# Designing an antibody Fv against RuvB

The target is the bacterial Holliday junction ATP-dependent DNA helicase RuvB: MDRQILCVLMDKFGGGPVGAASLAVAVGEERQTLEEVHEPYLIQIGFLKRTPQGRVATPHAFKHLGKPLTTGTDQPRLL

The starting antibody, with each chain numbered sequentially, is: VH: QVQLVQSGAEVKKPGSSVKVSCKASGYTYANFPINWVRQAPGQGLEWMGRVVLYSGNTDYAEKFKKRVTITADKSTSTAYMELSSLRSEDTAVYYCARNKYGTRGLAYWGQGTLVTVSS VL: EIVLTQSPDFQSVTPKEKVTITCSANSAVDGIYWYQQKPDQSPKLWVHGDNKLESGVPSRFSGSGSGTDFTLTINSLEAEDAATYYCHHIDDFSSTFGGGTKVEIK

Predicted structure:
């Protein structure tokens, strides 16, 4: 499930920002389960952030899943 | 630095199709959607759709859904927008644009491609 | 579907005076973005609805509002501010622009 959440966030939403409800629907999960069961772990391990504009995958998550990152100045530094 | 470079101006007949390219450089590839926005002369901006370069996933504006096809070639970091069954009302400047990491606002824009549809 | 209505369509304003542009959504939105466009140029991301200015944007610009009603303000108009301004809403699947507000120097 955790890898599926990150892949959907990256592949469908370009890594976010995306709203919790939209992400839950895209993953096929209840919003409460996403927010309370899966997101805390993903946030703890540094793969996901909750921002005012929605959920965002971190550069660490992109690297972990082997997905390409931009090399432009608008990306956080790769850890 | 991120740049979006579009293909050159085109003149088309009604009923034909046009395909506009948008090449991302500065190695902005794969993980940001490329958005397509058009502007008819003297008119406002219209969002047409977008594609995630890496995956090819798309979203389309309802107005254009039946006539527009947006595609991506991740190996060249290039997005394409094809508009079919052209009418004179489709005469416009067509832009590609994308957001920065962590925001939704379209921070980077191509130079625009003028498509003229005339008989 | 979100519809953004900008007002006014056009303003001619004496230099140094205040410009106020409104953007109203037909239902509540999380936020909007403002773009500046000069003739024959691409639009530029300019101001966020939460009052974050893009790099290089003068401090005389500000954005405010929430829910359905948003405002772009130029507190002392300069000649270089003459342009068309668009509000823009981006949701998770689509986006919508306002109709634009053209600002000219009187």
């Amino acid at each position: 499930m955790d890898r599926q959440i990150l892949c959907v966030l990256m592949d469908k939403f370009g890594g976010g920002p995306v709203g919790a409800a939209s992400l839950a629907v895209a993953v096929g999960e209840e919003r409460q389960t996403l927010e309370e069961v899966h997101e805390p772990y993903l946030i703890q391990i540094g793969f996901l952030k909750r921002t005012p504009q929605g959920r965002v995958a971190t550069p660490h998550a992109f690297k972990h899943l082997g997905k390409p990152l931009t090399t432009g100045t608008d990306q956080p530094r790769l850890l | 630095q991120v740049q979006l470079v579009q293909s050159g101006a085109e003149v088309k007949k009604p009923g034909s199709s046009v395909k506009v390219s948008c090449k991302a450089s500065g190695y902005t590839y794969a993980n940001f959607p490329i958005n397509w926005v058009r502007q008819a002369p003297g008119q406002g901006l219209e969002w047409m759709g977008r594609v995630v370069l890496y995956s090819g996933n798309t979203d389309y504006a309802e107005k254009f859904k039946k006539r527009v096809t947006i595609t991506a070639d991740k190996s060249t970091s290039t997005a394409y927008m094809e508009l079919s069954s052209l009418r004179s009302e489709d005469t416009a400047v067509y832009y590609c644009a994308r957001n920065k990491y962590g925001t939704r606002g379209l921070a980077y824009w191509g130079q625009g491609t003028l498509v003229t549809v005339s008989s | 579907e979100i519809v953004l209505t900008q007002s006014p369509d056009f303003q001619s304003v004496t230099p140094k005076e205040k410009v106020t542009i409104t953007c109203s959504a037909n239902s509540a939105v999380d936020g909007i973005y403002w773009y500046q466009q000069k003739p024959d140029q691409s639009p530029k991301l300019w101001v966020h609805g939460d009052n974050k200015l893009e790099s290089g944007v003068p401090s005389r610009f500000s954005g405010s509002g929430s829910g359905t009603d948003f405002t772009l303000t130029i507190n002392s108009l300069e000649a270089e501010d003459a342009a068309t301004y668009y509000c823009h809403h981006i949701d998770d699947f689509s986006s919508t622009f306002g109709g634009g507000t053209k600002v000219e120097i009187k």

Every structure and binding outcome here comes from prediction, and nothing was measured.

## The heavy chain near target Thr71, Lys12 and Asp74

What happens with heavy-chain Tyr27→Val and Tyr29→Ile? In this CDR-H1 pair, Tyr27 rests against target Thr71, while Tyr29 only grazes target Pro68 and Thr70.

Result: The candidate scores above the start and becomes the current lead. Val27 has no lasting target contact, and Ile29 just brushes Pro68. The contacts do not explain the gain, though smaller side chains may let the loop settle better.

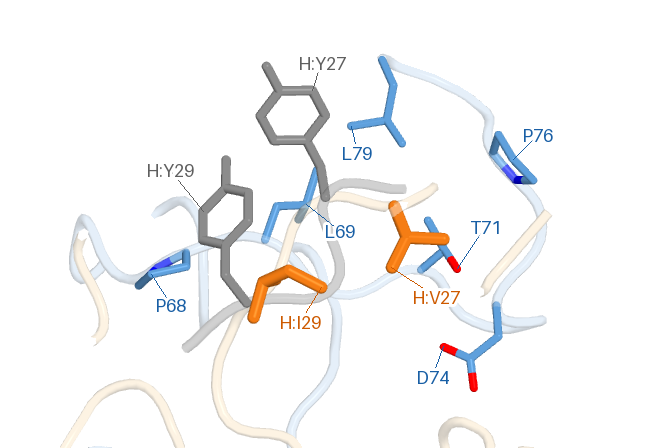
Heavy-chain Tyr27→Val and Tyr29→Ile near target Pro68 and Thr71, with old side chains gray, new ones orange and target residues blue. Here and below, any dashes link polar atoms that lie close in one sampled model; the discussion ignores those that don't recur across predictions.

How do heavy-chain Asn57→Phe and Lys100→Tyr fare? Asn57, in CDR-H2, hydrogen-bonds to the target's Asp11 backbone and touches its Lys12; Lys100, in CDR-H3, skims target Asp74.

Result: This is a predicted loss, so the lead stays. Phe57 keeps the Lys12 contact without the hydrogen bond, Tyr100 hardly reaches Asp74, and heavy-chain Val52 leaves target Gly14. Losing both a hydrogen bond and a positive charge near Asp74 may be the cost.

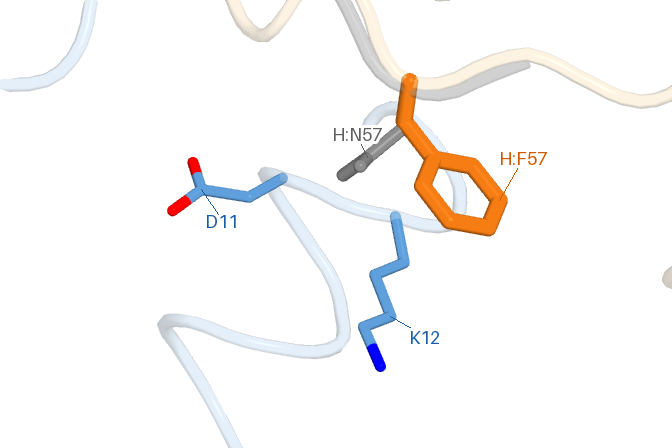
Heavy-chain Asn57→Phe beside target Asp11 and Lys12.

## Around target Gln53 and Ser22

What about light-chain Tyr33→Gly with Phe93→Tyr? Tyr33, in CDR-L1, hydrogen-bonds to target Gln53, and Phe93, in CDR-L3, lies against target Phe13 and Ser22.

Result: The pair is predicted to be advantageous and joins the lead. Gly33 gives up the Gln53 bond, while Tyr93 keeps both neighbors. Its added hydroxyl might suit the polar Ser22, but the contacts show no clear cause.

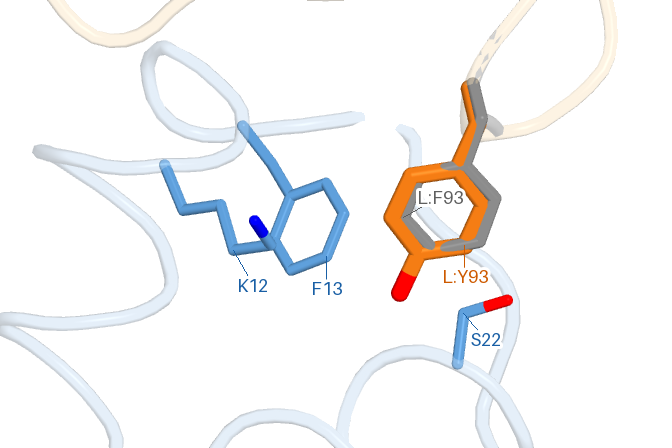
Light-chain Phe93→Tyr with target Lys12, Phe13 and Ser22.

What follows from heavy-chain Arg104→Pro plus light-chain Tyr93→Phe? Arg104, in CDR-H3, touches target Pro17 and Gln53 and forms backbone hydrogen bonds with the latter. Tyr93 sits on target Phe13 and Ser22.

Result: The candidate scores far below the current lead, with no reliable binding pose. Proline lacks both arginine's reach and a backbone NH, and it stiffens the loop. Since earlier designs dock with Phe93, proline is the likelier cause.

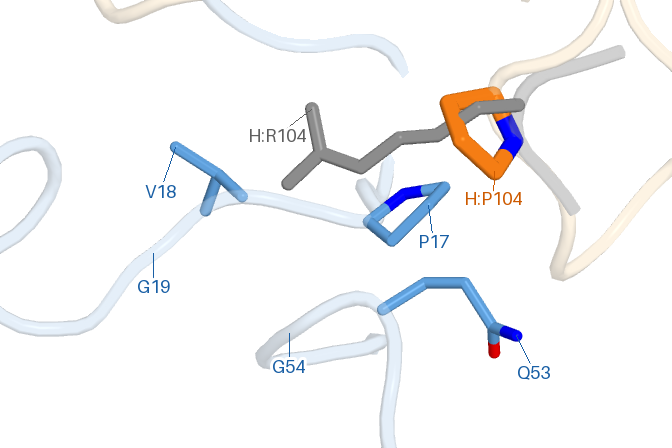
Heavy-chain Arg104→Pro near target Pro17, Val18 and Gln53.

## The heavy-chain loops from target Asp11 to Asp74

How do heavy-chain Asn57→Phe and Lys100→Tyr do alongside Tyr108→Lys? Asn57 contacts target Asp11 and Lys12, with a hydrogen bond to the Asp11 backbone. Lys100 touches target Asp74, which Tyr108 in CDR-H3 only grazes.

Result: A predicted gain carries all three swaps into the lead. Lys108 forms a salt bridge with Asp74, Tyr100 skims that residue, and Phe57 rests on Lys12. Heavy-chain Asn31 trades target Met10 and Phe62 for a hydrogen bond to the Pro68 backbone. Lys108 plausibly supplies the charge removed at position 100, but the light chain has also changed since the other two swaps were tried, so the credit is uncertain.

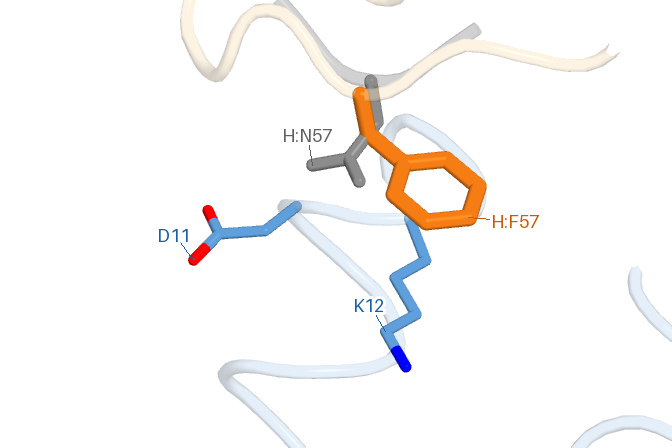
Heavy-chain Asn57→Phe next to target Asp11 and Lys12.

What is the effect of heavy-chain Pro33→Tyr and Tyr54→Trp? Pro33, in CDR-H1, sits against target Gly14, and Tyr54, in CDR-H2, against target Pro68.

Result: The swaps are predicted to be severely damaging, and no dependable pose emerges. Both add bulk, and a glycine allows such close approach that a tyrosine may not fit opposite it.

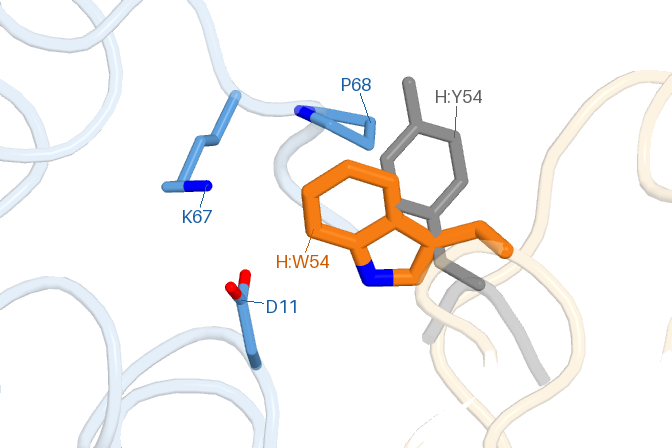
Heavy-chain Tyr54→Trp near target Asp11, Lys67 and Pro68.

Where do heavy-chain Ser55→Gly and Gly102→Phe leave the design? Ser55, in CDR-H2, hydrogen-bonds to the target's Asp11 backbone, while Gly102, in CDR-H3, lightly brushes target Gly16, Pro17 and Val56.

Result: It scores below the lead. Phe102 finds hydrophobic partners in Val56 and target Leu78, but Gly55 loses the hydrogen bond and heavy-chain Pro33 slips off target Gly14. The new packing apparently fails to make up for these losses.

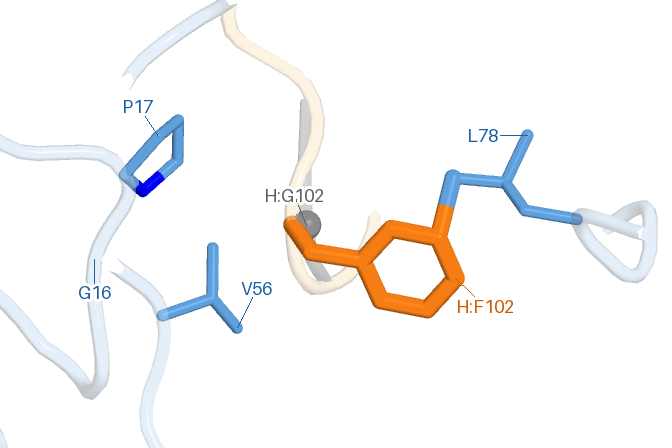
Heavy-chain Gly102→Phe among target Gly16, Pro17, Val56 and Leu78.

What if heavy-chain Tyr54→Leu is paired with Tyr101→Leu? Tyr54 lies on target Pro68. Tyr101, in CDR-H3, nestles among target Val56, Leu69 and Thr71 and hydrogen-bonds to the Ala57 backbone.

Result: The predicted loss is large. Leu54 still meets Pro68, and Leu101 touches target Gly15, Val56, Phe62, Leu69 and Leu78 but loses the hydrogen bond. Hydrophobic contact alone seems a poor substitute for tyrosine at one or both sites.

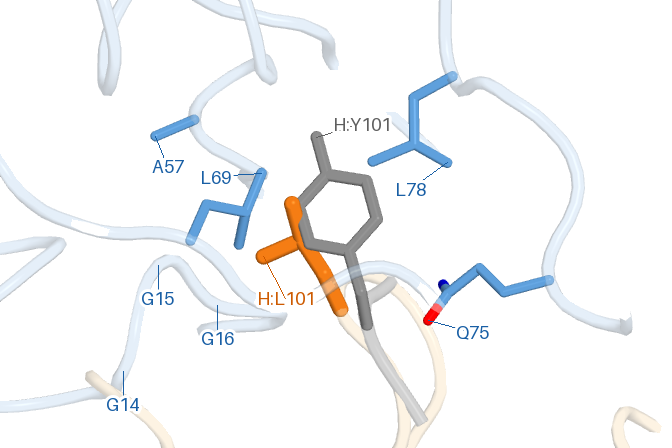
Heavy-chain Tyr101→Leu near target Gly15, Ala57, Leu69 and Leu78.

How does the design respond to heavy-chain Asn31→Glu and Tyr101→Val? Asn31, in CDR-H1, hydrogen-bonds to the target's Pro68 backbone and, through its own backbone, to target Thr70. Tyr101 bonds to the target's Ala57 backbone and packs around it.

Result: This candidate scores far below the lead and cannot be placed with confidence. Glutamate cannot donate a hydrogen bond as asparagine does, and valine lacks tyrosine's length and hydroxyl. Either could be responsible.

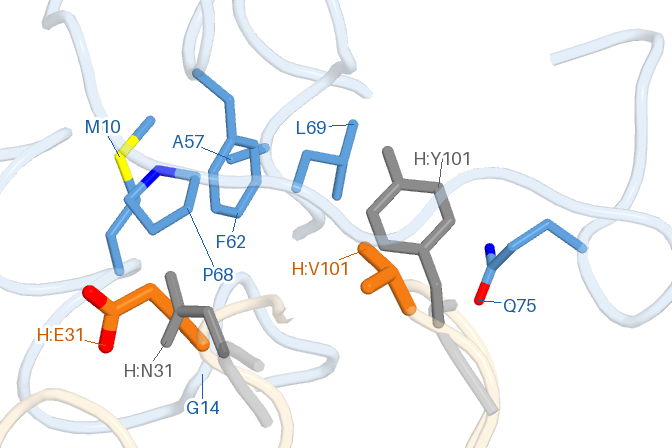
Heavy-chain Tyr101→Val and Asn31→Glu with target Ala57, Phe62, Pro68 and Leu69.

What comes of heavy-chain Tyr54→Ser and Phe57→Gly? These CDR-H2 rings cover target Pro68 and Lys12, respectively.

Result: The change is predicted to be highly damaging, leaving the pose uncertain. Removing both rings probably strips away much of this loop's packing surface.

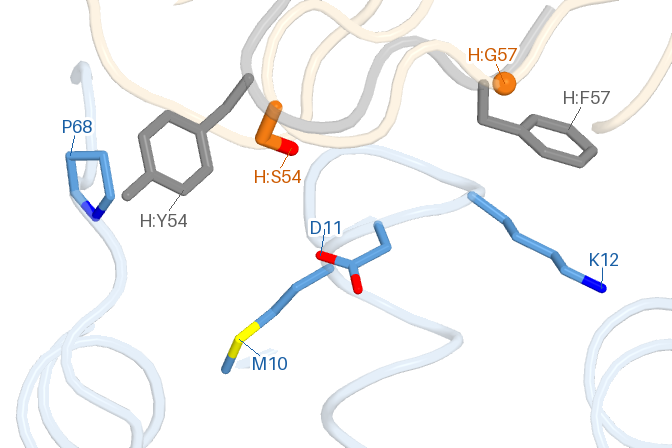
Heavy-chain Tyr54→Ser and Phe57→Gly, laid onto the earlier design's pose, near target Lys12 and Pro68.

How does heavy-chain Ser55→Gly fare with Arg98→Ser? Ser55 bonds to the target's Asp11 backbone, and Arg98, at the base of CDR-H3, forms a salt bridge with target Asp74.

Result: The outcome is a predicted loss. Gly55 only skims Asp11, Ser98 has no stable target contact, and heavy-chain Pro33 again leaves target Gly14. Both Gly55 candidates score lower, which hints that the serine matters, though the missing salt bridge may contribute here.

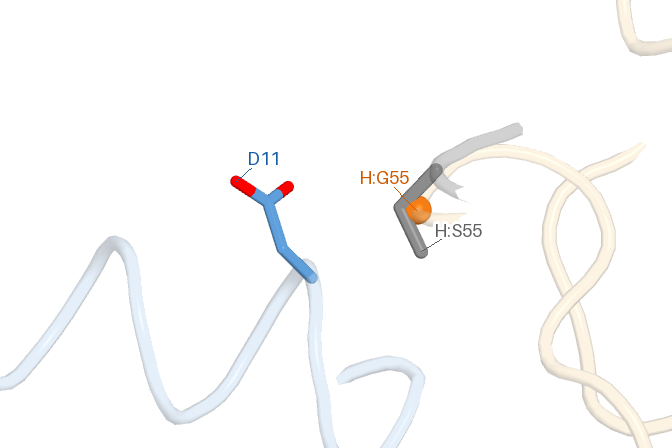
Heavy-chain Ser55→Gly beside target Asp11.

What happens when heavy-chain Val27→Tyr and Lys108→Tyr restore two starting residues? Val27 makes no persistent target contact, while Lys108 pairs with the charge of target Asp74.

Result: The candidate scores far below the current lead. Tyr27 grazes target Thr71, and Tyr108 exchanges the salt bridge for packing and a hydrogen bond to the Asp74 backbone. Heavy-chain Asn31 and Pro33 lose target Pro68 and Gly14, respectively. The lost charge pair and the shifted CDR-H1 are both plausible causes.

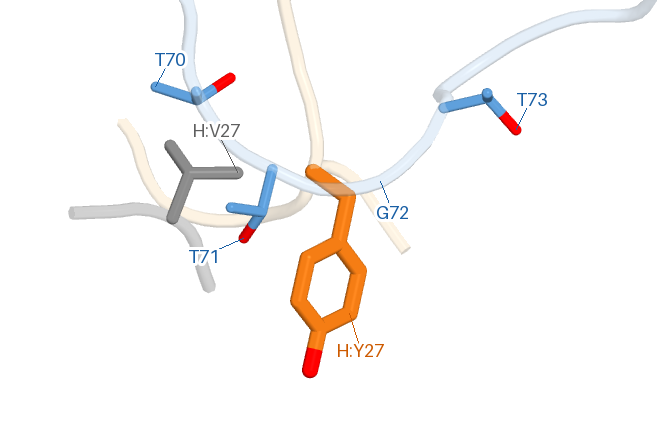
Heavy-chain Val27→Tyr near target Thr70 and Thr71, with the old binder laid onto the new pose.

## The light-chain edge and the CDR-H2 and CDR-H3 contacts

What do light-chain Gly33→Tyr and Ser55→Thr bring? Neither Gly33 in CDR-L1 nor Ser55 in CDR-L2 holds a steady contact with the target.

Result: They bring a predicted gain and enter the lead. Tyr33 regains its hydrogen bond to target Gln53, while Thr55 still has no regular partner. That bond is the likelier reason, and it suggests that the earlier gain with Gly33 owed more to light-chain Tyr93.

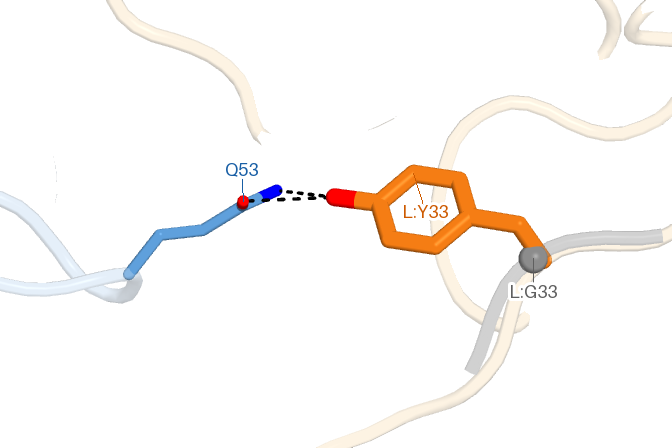
Light-chain Gly33→Tyr beside target Gln53.

What about heavy-chain Ser55→Ala and Tyr101→Asn with light-chain Asp92→Asn? Ser55 and Tyr101 bond to the target backbone at Asp11 and Ala57, respectively. Asp92, in CDR-L3, touches target Val18 and hydrogen-bonds to target Ser22 and the Gly19 backbone.

Result: A large predicted loss follows, with no trustworthy pose. Alanine removes a hydroxyl, Asn101 a ring and its reach, and Asn92 a charge. Three hydrogen-bonding sites change at once, so none can be singled out.

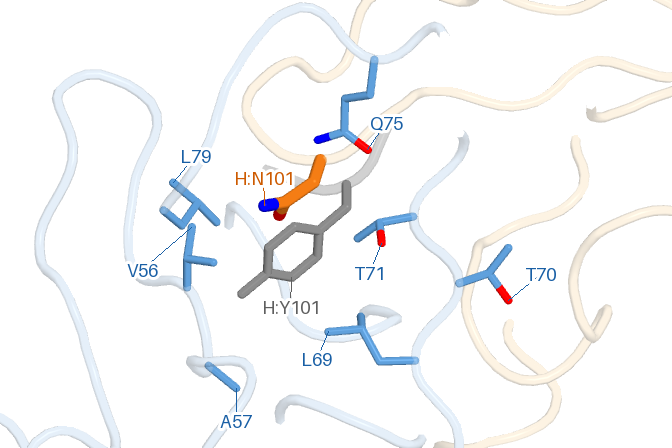
Heavy-chain Tyr101→Asn, laid onto the earlier design's pose, near target Val56, Ala57, Leu69 and Thr71.

How do heavy-chain Ser55→Asn and Tyr100→Arg turn out? Ser55 bonds to the target's Asp11 backbone, and Tyr100 now lies against target Asp74 and Gln75.

Result: The pair is predicted to be very damaging, and the docking is unresolved. Arginine might seem to suit Asp74, but heavy-chain Arg98 and Lys108 already supply positive charge in this loop. Asparagine may also be too large for the serine's place.

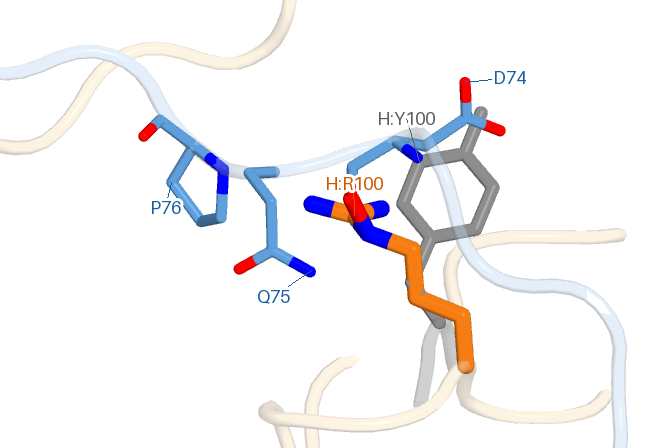
Heavy-chain Tyr100→Arg near target Asp74, Gln75 and Pro76.

What results from heavy-chain Val52→Ile and Tyr54→Asp? In CDR-H2, Val52 meets target Gly14 and Tyr54 meets target Pro68.

Result: The candidate scores far below the lead. Ile52 contacts target Lys12 and Phe13 instead of Gly14, and heavy-chain Asn31 loses its bonds to target Pro68 and Thr70. Asp54 still touches Pro68 but sits close to target Asp11, so repulsion between like charges probably contributes.

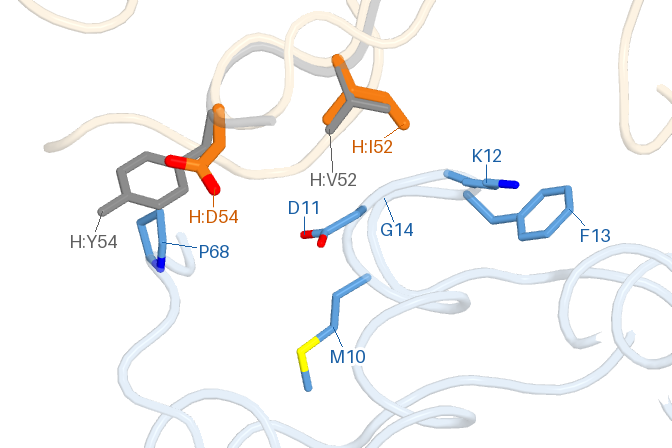
Heavy-chain Val52→Ile and Tyr54→Asp with target Asp11, Lys12, Phe13, Gly14 and Pro68.

## What this target wants

The best design carries heavy-chain Tyr27→Val, Tyr29→Ile, Asn57→Phe, Lys100→Tyr and Tyr108→Lys, plus light-chain Ser55→Thr and Phe93→Tyr. It scores far above the start, with a confidently predicted interface.

Its sequence is: VH: QVQLVQSGAEVKKPGSSVKVSCKASGVTIANFPINWVRQAPGQGLEWMGRVVLYSGFTDYAEKFKKRVTITADKSTSTAYMELSSLRSEDTAVYYCARNYYGTRGLAKWGQGTLVTVSS VL: EIVLTQSPDFQSVTPKEKVTITCSANSAVDGIYWYQQKPDQSPKLWVHGDNKLETGVPSRFSGSGSGTDFTLTINSLEAEDAATYYCHHIDDYSSTFGGGTKVEIK

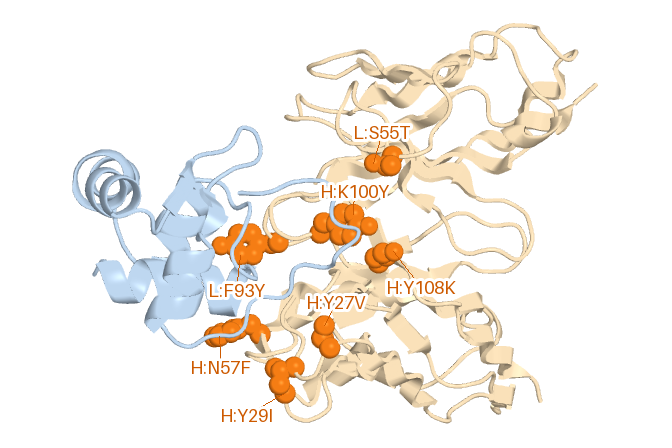
The final complex, with the target pale blue, the binder pale orange and side chains that differ from the start shown as orange spheres.

The predictions favor hydrogen bonds to the target's backbone, supported by aromatic packing. On the heavy chain, that means Tyr101 reaching target Ala57 between Val56 and Leu69, a small Ser55 at target Asp11, Asn31 at target Pro68 and Arg104 at target Gln53. Heavy-chain Tyr54 and Phe57 lay rings on target Pro68 and Lys12, while compact Pro33 and Val52 fit against target Gly14.

On the light chain, the favored residues are polar: Tyr33 for target Gln53, Asp92 for target Gly19 and Ser22, and Tyr93, which covers target Phe13 and bonds to the Ser22 backbone in the final model.

Near target Asp74, the predictions lean toward heavy-chain Arg98 and Lys108 alongside Tyr100, although neither salt bridge appears among the final model's contacts. They disfavor negative charge near target Asp11, extra bulk opposite target Gly14, proline at heavy-chain 104, and replacing heavy-chain Tyr54, Ser55 or Tyr101. Because every candidate combines swaps, these preferences are inferred from patterns rather than isolated one by one.